# A helical minibinder against the hydrogenase chaperone HybE

The target, HybE, a [NiFe]-hydrogenase assembly chaperone from Betaproteobacteria: MISSAPLFPHHRANPAALVVAAFAAIARTRMAGLPIVNPALEVAVPLMRAHLGEWLGVLVTPWAISLVLLPGDGGQFRALGADETQTWKFASGEYDFIGNDEPELGPYQSCSLFSPVLEFVDQASAEATARAALEALDRPADPTTPGRRAFLRGTFFGAQP

The starting design, an 87-residue minibinder: MKESDALELFLENFESNMEKRKKYLEIAEKLLAELKEELKNASGEDGDEEYEEVKERFEDFAKLVRDFKQSFKNQKRLMKVILSELQ

Structure prediction before any mutation:
Amino acid sequence: MISSAPLFPHHRANPAALVVAAFAAIARTRMAGLPIVNPALEVAVPLMRAHLGEWLGVLVTPWAISLVLLPGDGGQFRALGADETQTWKFASGEYDFIGNDEPELGPYQSCSLFSPVLEFVDQASAEATARAALEALDRPADPTTPGRRAFLRGTFFGAQP
Amino acid sequence: MKESDALELFLENFESNMEKRKKYLEIAEKLLAELKEELKNASGEDGDEEYEEVKERFEDFAKLVRDFKQSFKNQKRLMKVILSELQ
């Protein structure tokens, strides 16, 4: 059977700079002046890495700190409609991501971790928090903490389709 | 910043802001309702350009509020994982 051509842009290289550029433009236009904007913060992607052949990062904006997923070569990413989510499995558990798109990026998915971010007094603290969140996501729960670990590790590496 | 310090900072900000986060969502919902009223008023007037401007602002903000609501749920689940590591 014919493999489909890509239906949307896939990123061969780490797209962090593209994400920063796109969201910096949003910060200057559509989000400018809103009451939830923290003027002490600017757009940054402190960490972005491969995840199952896709691009997983953490995005700091003046209005939120979010996980972001962009399509790479993994074939796992779905372009989602406005009311759709995709569940991603991590060592720490399962997380639901919401579909988005932007013209300069194409489709991407997001999972907000801090919303809003008005209590961050500086960029360094926001970026440290974002980095810690992404790193915690990728860690298995402490195996010596029964109950919580068993509950969280009930996600299925061995039950894959 | 050390990894353990950054994780503790993340948790302190998250927990200390639970009630503030509820208030911020209330504010965002109030602003969305105000934009919805502006959209109704613009549709009752003749300006096609004015209506489209208000509609675009309403749609953008509605998506923001929706994303905040759903991301709030996802954020809670991640926090439970992080708390288990610190206890």

The site spanned strands of the target and their neighboring loops and helices. The binder's second helix lay across the strands, with Q75 hydrogen-bonded to the backbone of target L113, while its first helix reached target F114, E119 and F120. All structures and binding changes described here were predicted by computation, and none was observed experimentally.

## The strands around target L113

The first variant, Y24N with L78F, left an equally good binder by prediction and was set aside. Binder L78 had rested on target Y95, L113 and L137. In a shifted pose, phenylalanine met target L113, F114 and A133 instead, apparently trading one hydrophobic fit for another. On the first helix, the smaller N24 only grazed target P116 and L118, which tyrosine had covered.

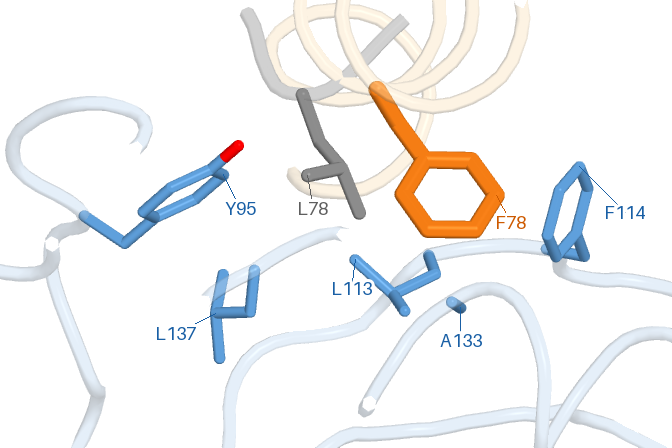
Binder L78F near target Y95, L113, F114, A133 and L137, with the old side chain gray, the new one orange and the target's residues blue. Each close-up shows one of several predicted models, with close polar atoms joined by dashes; the text goes by what most predictions agree on, which may be fewer bonds.

After Q75E and Q87E, the modelled interface was plausibly as stable as before, and the starting design was retained. The pose moved, and binder E75 still touched target F114 but lost the hydrogen bond to L113. A carboxylate cannot donate a hydrogen bond as an amide can, yet no net cost appeared. Binder E87, at the chain's end, merely brushed target P146 and G147.

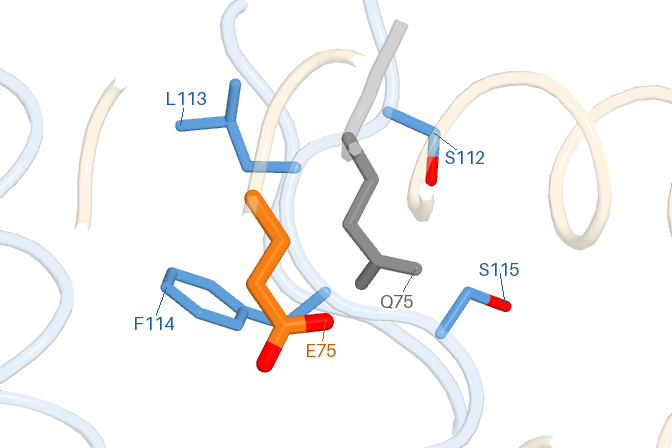
Binder Q75E beside target S112, L113, F114 and S115.

## The helix bearing target R30

N13H with D60W was a predicted gain for binding and became the best design so far. On the second helix, binder D60 had hardly reached target R30, whereas tryptophan lay against I26, R30, M31 and W63. A broad indole ring suits such a patch, since it can cover both nonpolar residues and the long stem of an arginine. Binder H13 added target E119 to its existing contact with F120. The new packing at position 60 seemed the likelier cause, though the mutations were not separated.

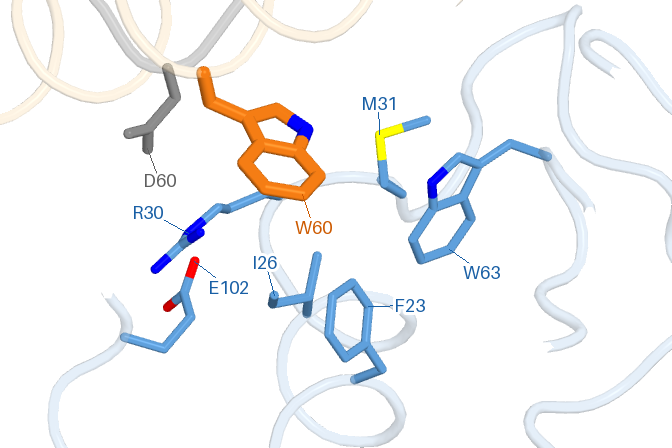
Binder D60W among target I26, R30, M31 and W63.

When W60M and R66D were introduced, the computed verdict was impairment, and both were discarded. Methionine kept only target R30 from the patch that tryptophan had covered. Binder R66 had hydrogen-bonded to the backbone of target A82 and leaned on I98, but the short aspartate found no lasting partner. Either loss of reach could have contributed.

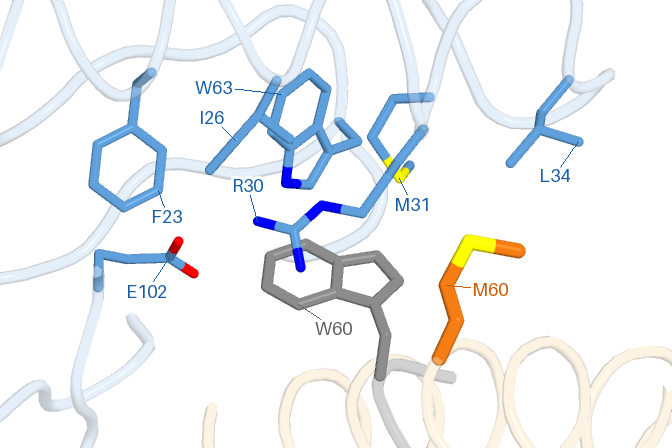
Binder W60M facing target I26, R30, M31 and W63.

## Target S115 and the flanks of the site

M1H, N17A and F68S amounted to a neutral change in the model and were not kept. Binder F68 had packed against target S115 and P116. Serine gave up the proline but hydrogen-bonded to the S115 backbone, perhaps an even exchange. Binder A17 touched target F114 where asparagine had only skirted E119, and H1 lost methionine's contact with target A128.

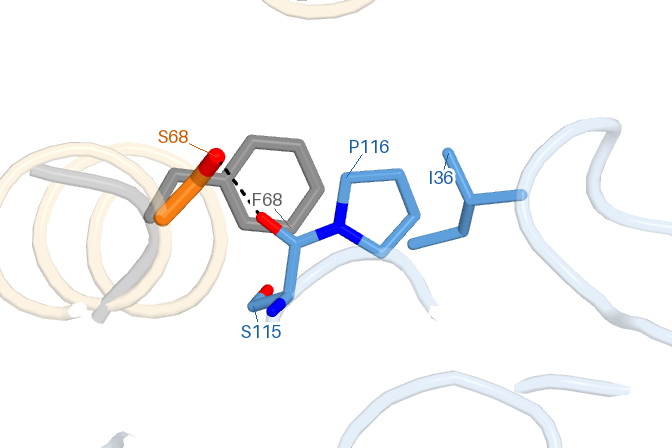
Binder F68S next to target I36, S115 and P116.

The variant combining L64F, F68S and R77I was predicted to enhance affinity and became the best design so far. Binder F64 packed against target I36 and W63, where leucine had met M31 and W63, and S68 again bonded to the S115 backbone. Binder I77 relinquished arginine's contacts with target G93 and E94, including a backbone hydrogen bond, but stayed on Y95. Because F68S had just appeared in a neutral variant, the new nonpolar side chains beside the target's aromatic rings were plausible sources of the gain, although neither was tested alone.

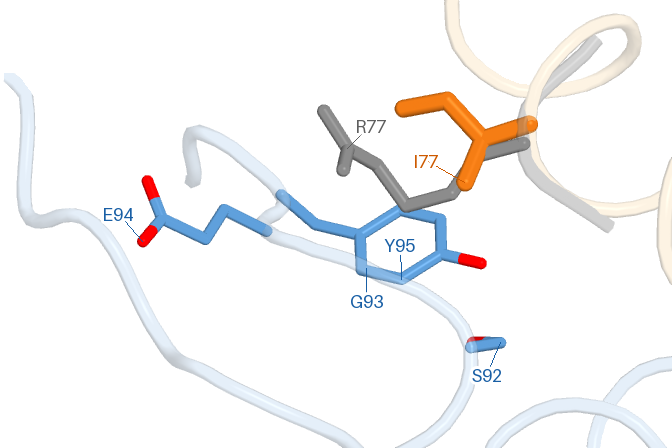
Binder R77I beside target S92, G93, E94 and Y95.

## Target F114 and its neighbors

H13F and Q75I left the binder about as strong in the prediction, so neither was adopted. Binder H13 had by now settled against target F114 and F120, but phenylalanine only skimmed F114. Binder I75 preserved the packing on target L113 and F114 without the backbone hydrogen bond, again suggesting that this bond was dispensable. A new salt bridge from binder R21 to target E119 may have offset the losses.

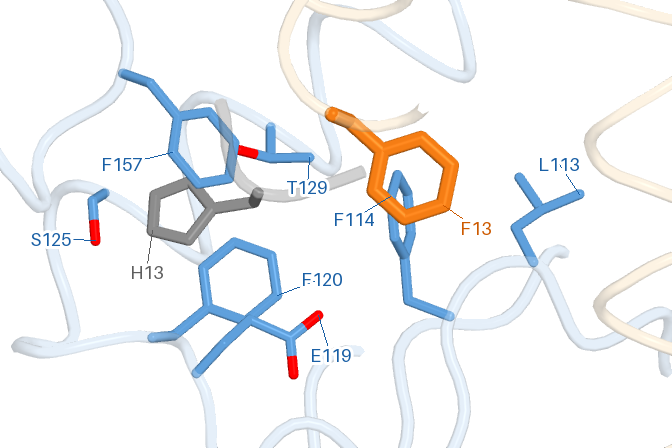
Binder H13F near target F114, E119 and F120.

With S68R and L78G, the computed interface was plausibly far less stable, and the pair was rejected. Binder L78 had nestled among target Y95, L113, A133, A136 and L137, and glycine held none of them. The pose shifted, and binder N74 lost its hydrogen bond to the backbone of target S112. Binder R68 kept its contacts with target S115 and added a hydrogen bond, so suspicion fell mainly on glycine, which empties a hydrophobic site and also tends to destabilize helices.

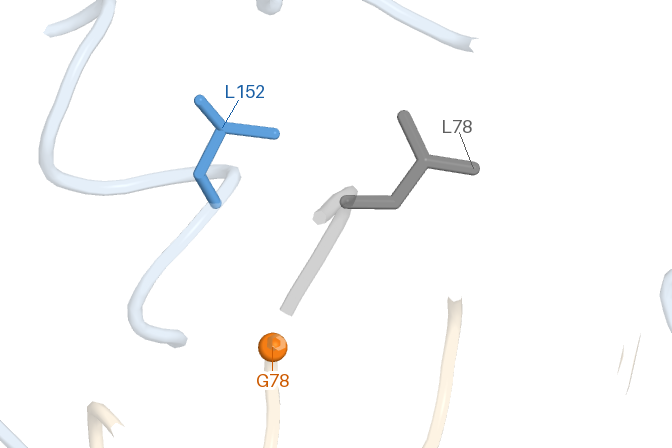
Binder L78G with target L152, the old binder laid onto the new pose.

N17L, K63N and F64I were together predicted to be binding-neutral and were not carried forward. Binder L17 packed on target F114 and P116, giving up asparagine's hydrogen bonds to P116 and E119. Binder N63 kept lysine's bond to the backbone of target G99, lost the one to N100 and touched I98. Binder I64 scarcely reached target I36 and W63. New contacts from binder R66 to target D83 and E84 may have compensated.

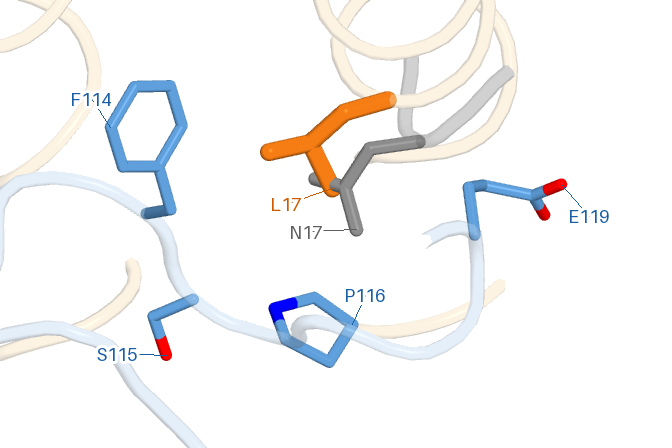
Binder N17L alongside target F114, S115, P116 and E119.

## Target W63 and the strand edges

For F64M with K80V, the modelled verdict was severe impairment, and the best design so far stood. Binder M64 retained target I36 and W63 and added M31, while V80 lost only lysine's faint touch on target A141. These contacts did not explain so large a decline. Nor could losing the aromatic ring readily account for it, since the preceding variant had tolerated isoleucine there.

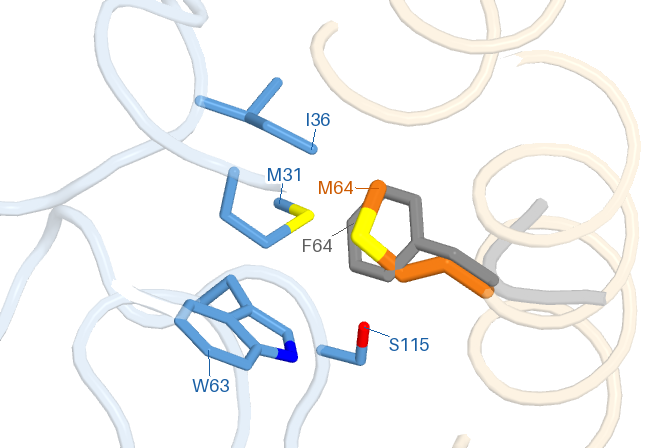
Binder F64M among target M31, I36, W63 and S115.

The K63I and N74D variant was a predicted setback and was dropped. Binder K63 had hydrogen-bonded to target G99 and N100, whereas isoleucine could only rest against N100. Binder D74 packed on target Y95 and C111 but lost asparagine's bond to the S112 backbone. Both mutations removed side-chain hydrogen-bond donors, which may have mattered along these strands despite new hydrogen bonds elsewhere.

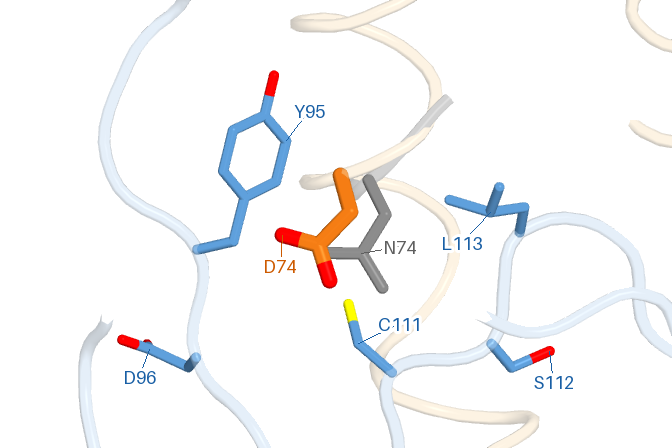
Binder N74D beside target Y95, C111, S112 and L113.

## Around target R139 and E119

The E3T and K20I variant was affinity-neutral in the model and was passed over. Near the start of the first helix, binder E3 had formed a salt bridge with target R139 while lying close to the like-charged E135. Threonine removed both the attraction and the repulsion, which may have cancelled out. Binder I20 packed against target E119, which lysine had only grazed.

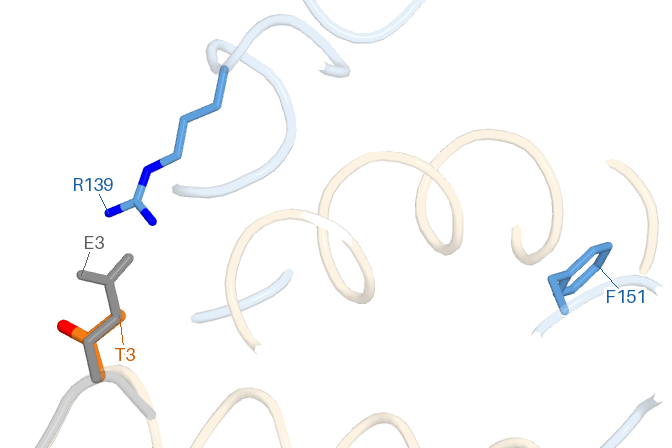
Binder E3T near target R139 and F151.

E3K with S84R gave a stronger predicted binder, which became the best design so far. Near the end of the second helix, binder S84 had just brushed target P143. The longer arginine hydrogen-bonded to the backbone of target P140 and packed against D142, an acidic residue suited to its charge. Binder K3 escaped the repulsion from target E135 but faced the positive R139 instead. S84R therefore seemed the likelier contributor, although binder Y24 also gained a hydrogen bond to target E119.

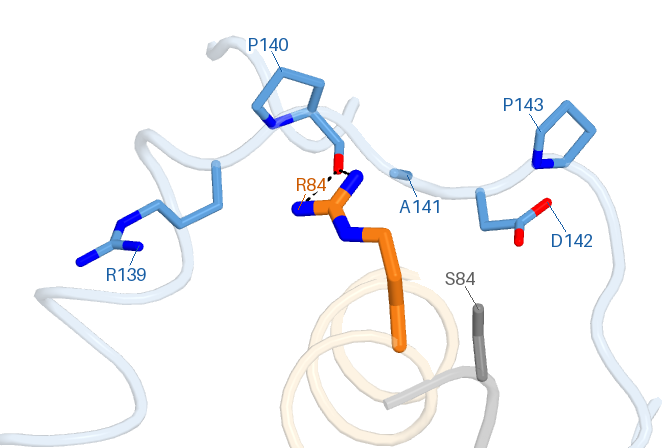
Binder S84R along target R139, P140, A141, D142 and P143.

After L7R and N17Q, the predicted interface was plausibly more stable, and this variant became the best design so far. Neither new side chain made much contact: binder R7 brushed target D142 rather than A132, and Q17 only grazed target E119. The pose shifted, however, bringing binder F14 onto target F114 and binder R21 onto F114 and P116, while separating binder K3 from target R139. The benefit may thus have come indirectly, through repositioning of the first helix.

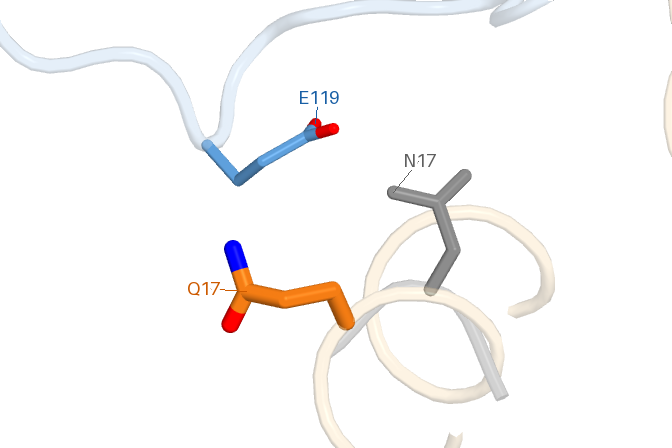
Binder N17Q with target E119, the old binder laid onto the new pose.

## The patch around target I26 and M31

W60D with Q70N was a large computed loss for binding and was not kept. Restoring aspartate at binder position 60 made a salt bridge to target R30, but abandoned I26 and M31 and put a negative charge near E102. Binder N70 gained contact with target I98, where glutamine had had no steady partner. The pose shifted, and binder F14 left target F114. The salt bridge was apparently a poor substitute for the indole's packing.

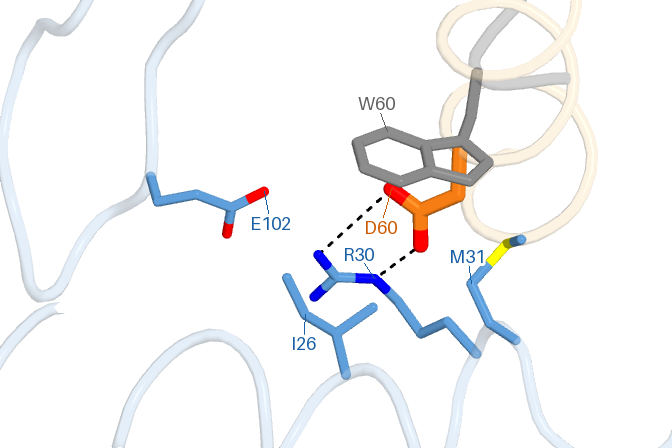
Binder W60D facing target I26, R30, M31 and E102.

## The assembled interface

The best design overall carried E3K, L7R, N13H, N17Q, D60W, L64F, F68S, R77I and S84R. It was predicted to bind far better than the starting design, with a confidently modelled interface.

Its sequence: MKKSDARELFLEHFESQMEKRKKYLEIAEKLLAELKEELKNASGEDGDEEYEEVKERFEWFAKFVRDSKQSFKNQKILMKVILRELQ

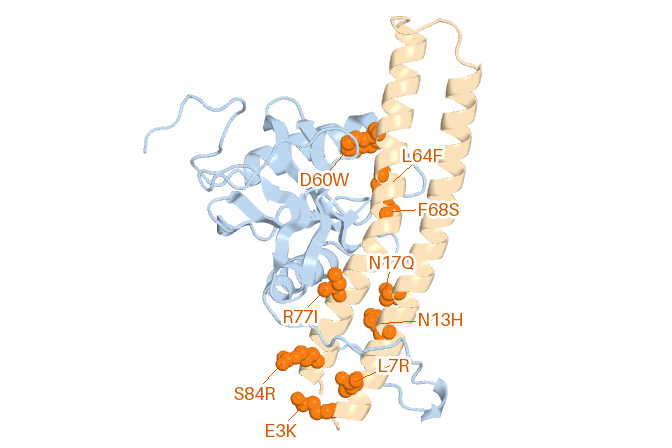
The whole final complex, with the target pale blue, the binder pale orange and the side chains that differ from the start as orange spheres.

The predictions favored a second helix with hydrophobic anchors: tryptophan at binder position 60 against target I26, R30 and M31, and leucine or phenylalanine at 78 against target L113 and F114. Binder F64 on target I36 and W63, and I77 on target Y95, supported them. Between the anchors, the models favored polar side chains at binder positions 63 and 74 that could hydrogen-bond to the backbone of target G99 and S112. At the margins, they favored binder R84 reaching target P140 and D142, and binder F14 and R21 covering target F114. Binder positions 17 and 75 accepted both polar and nonpolar residues.

Every mutation was judged in combination, so individual assignments remained inferences. With that caution, the predictions argued against shrinking binder W60, stripping the side chain from 78, removing the donors at 63 and 74 together, or pairing F64M with K80V.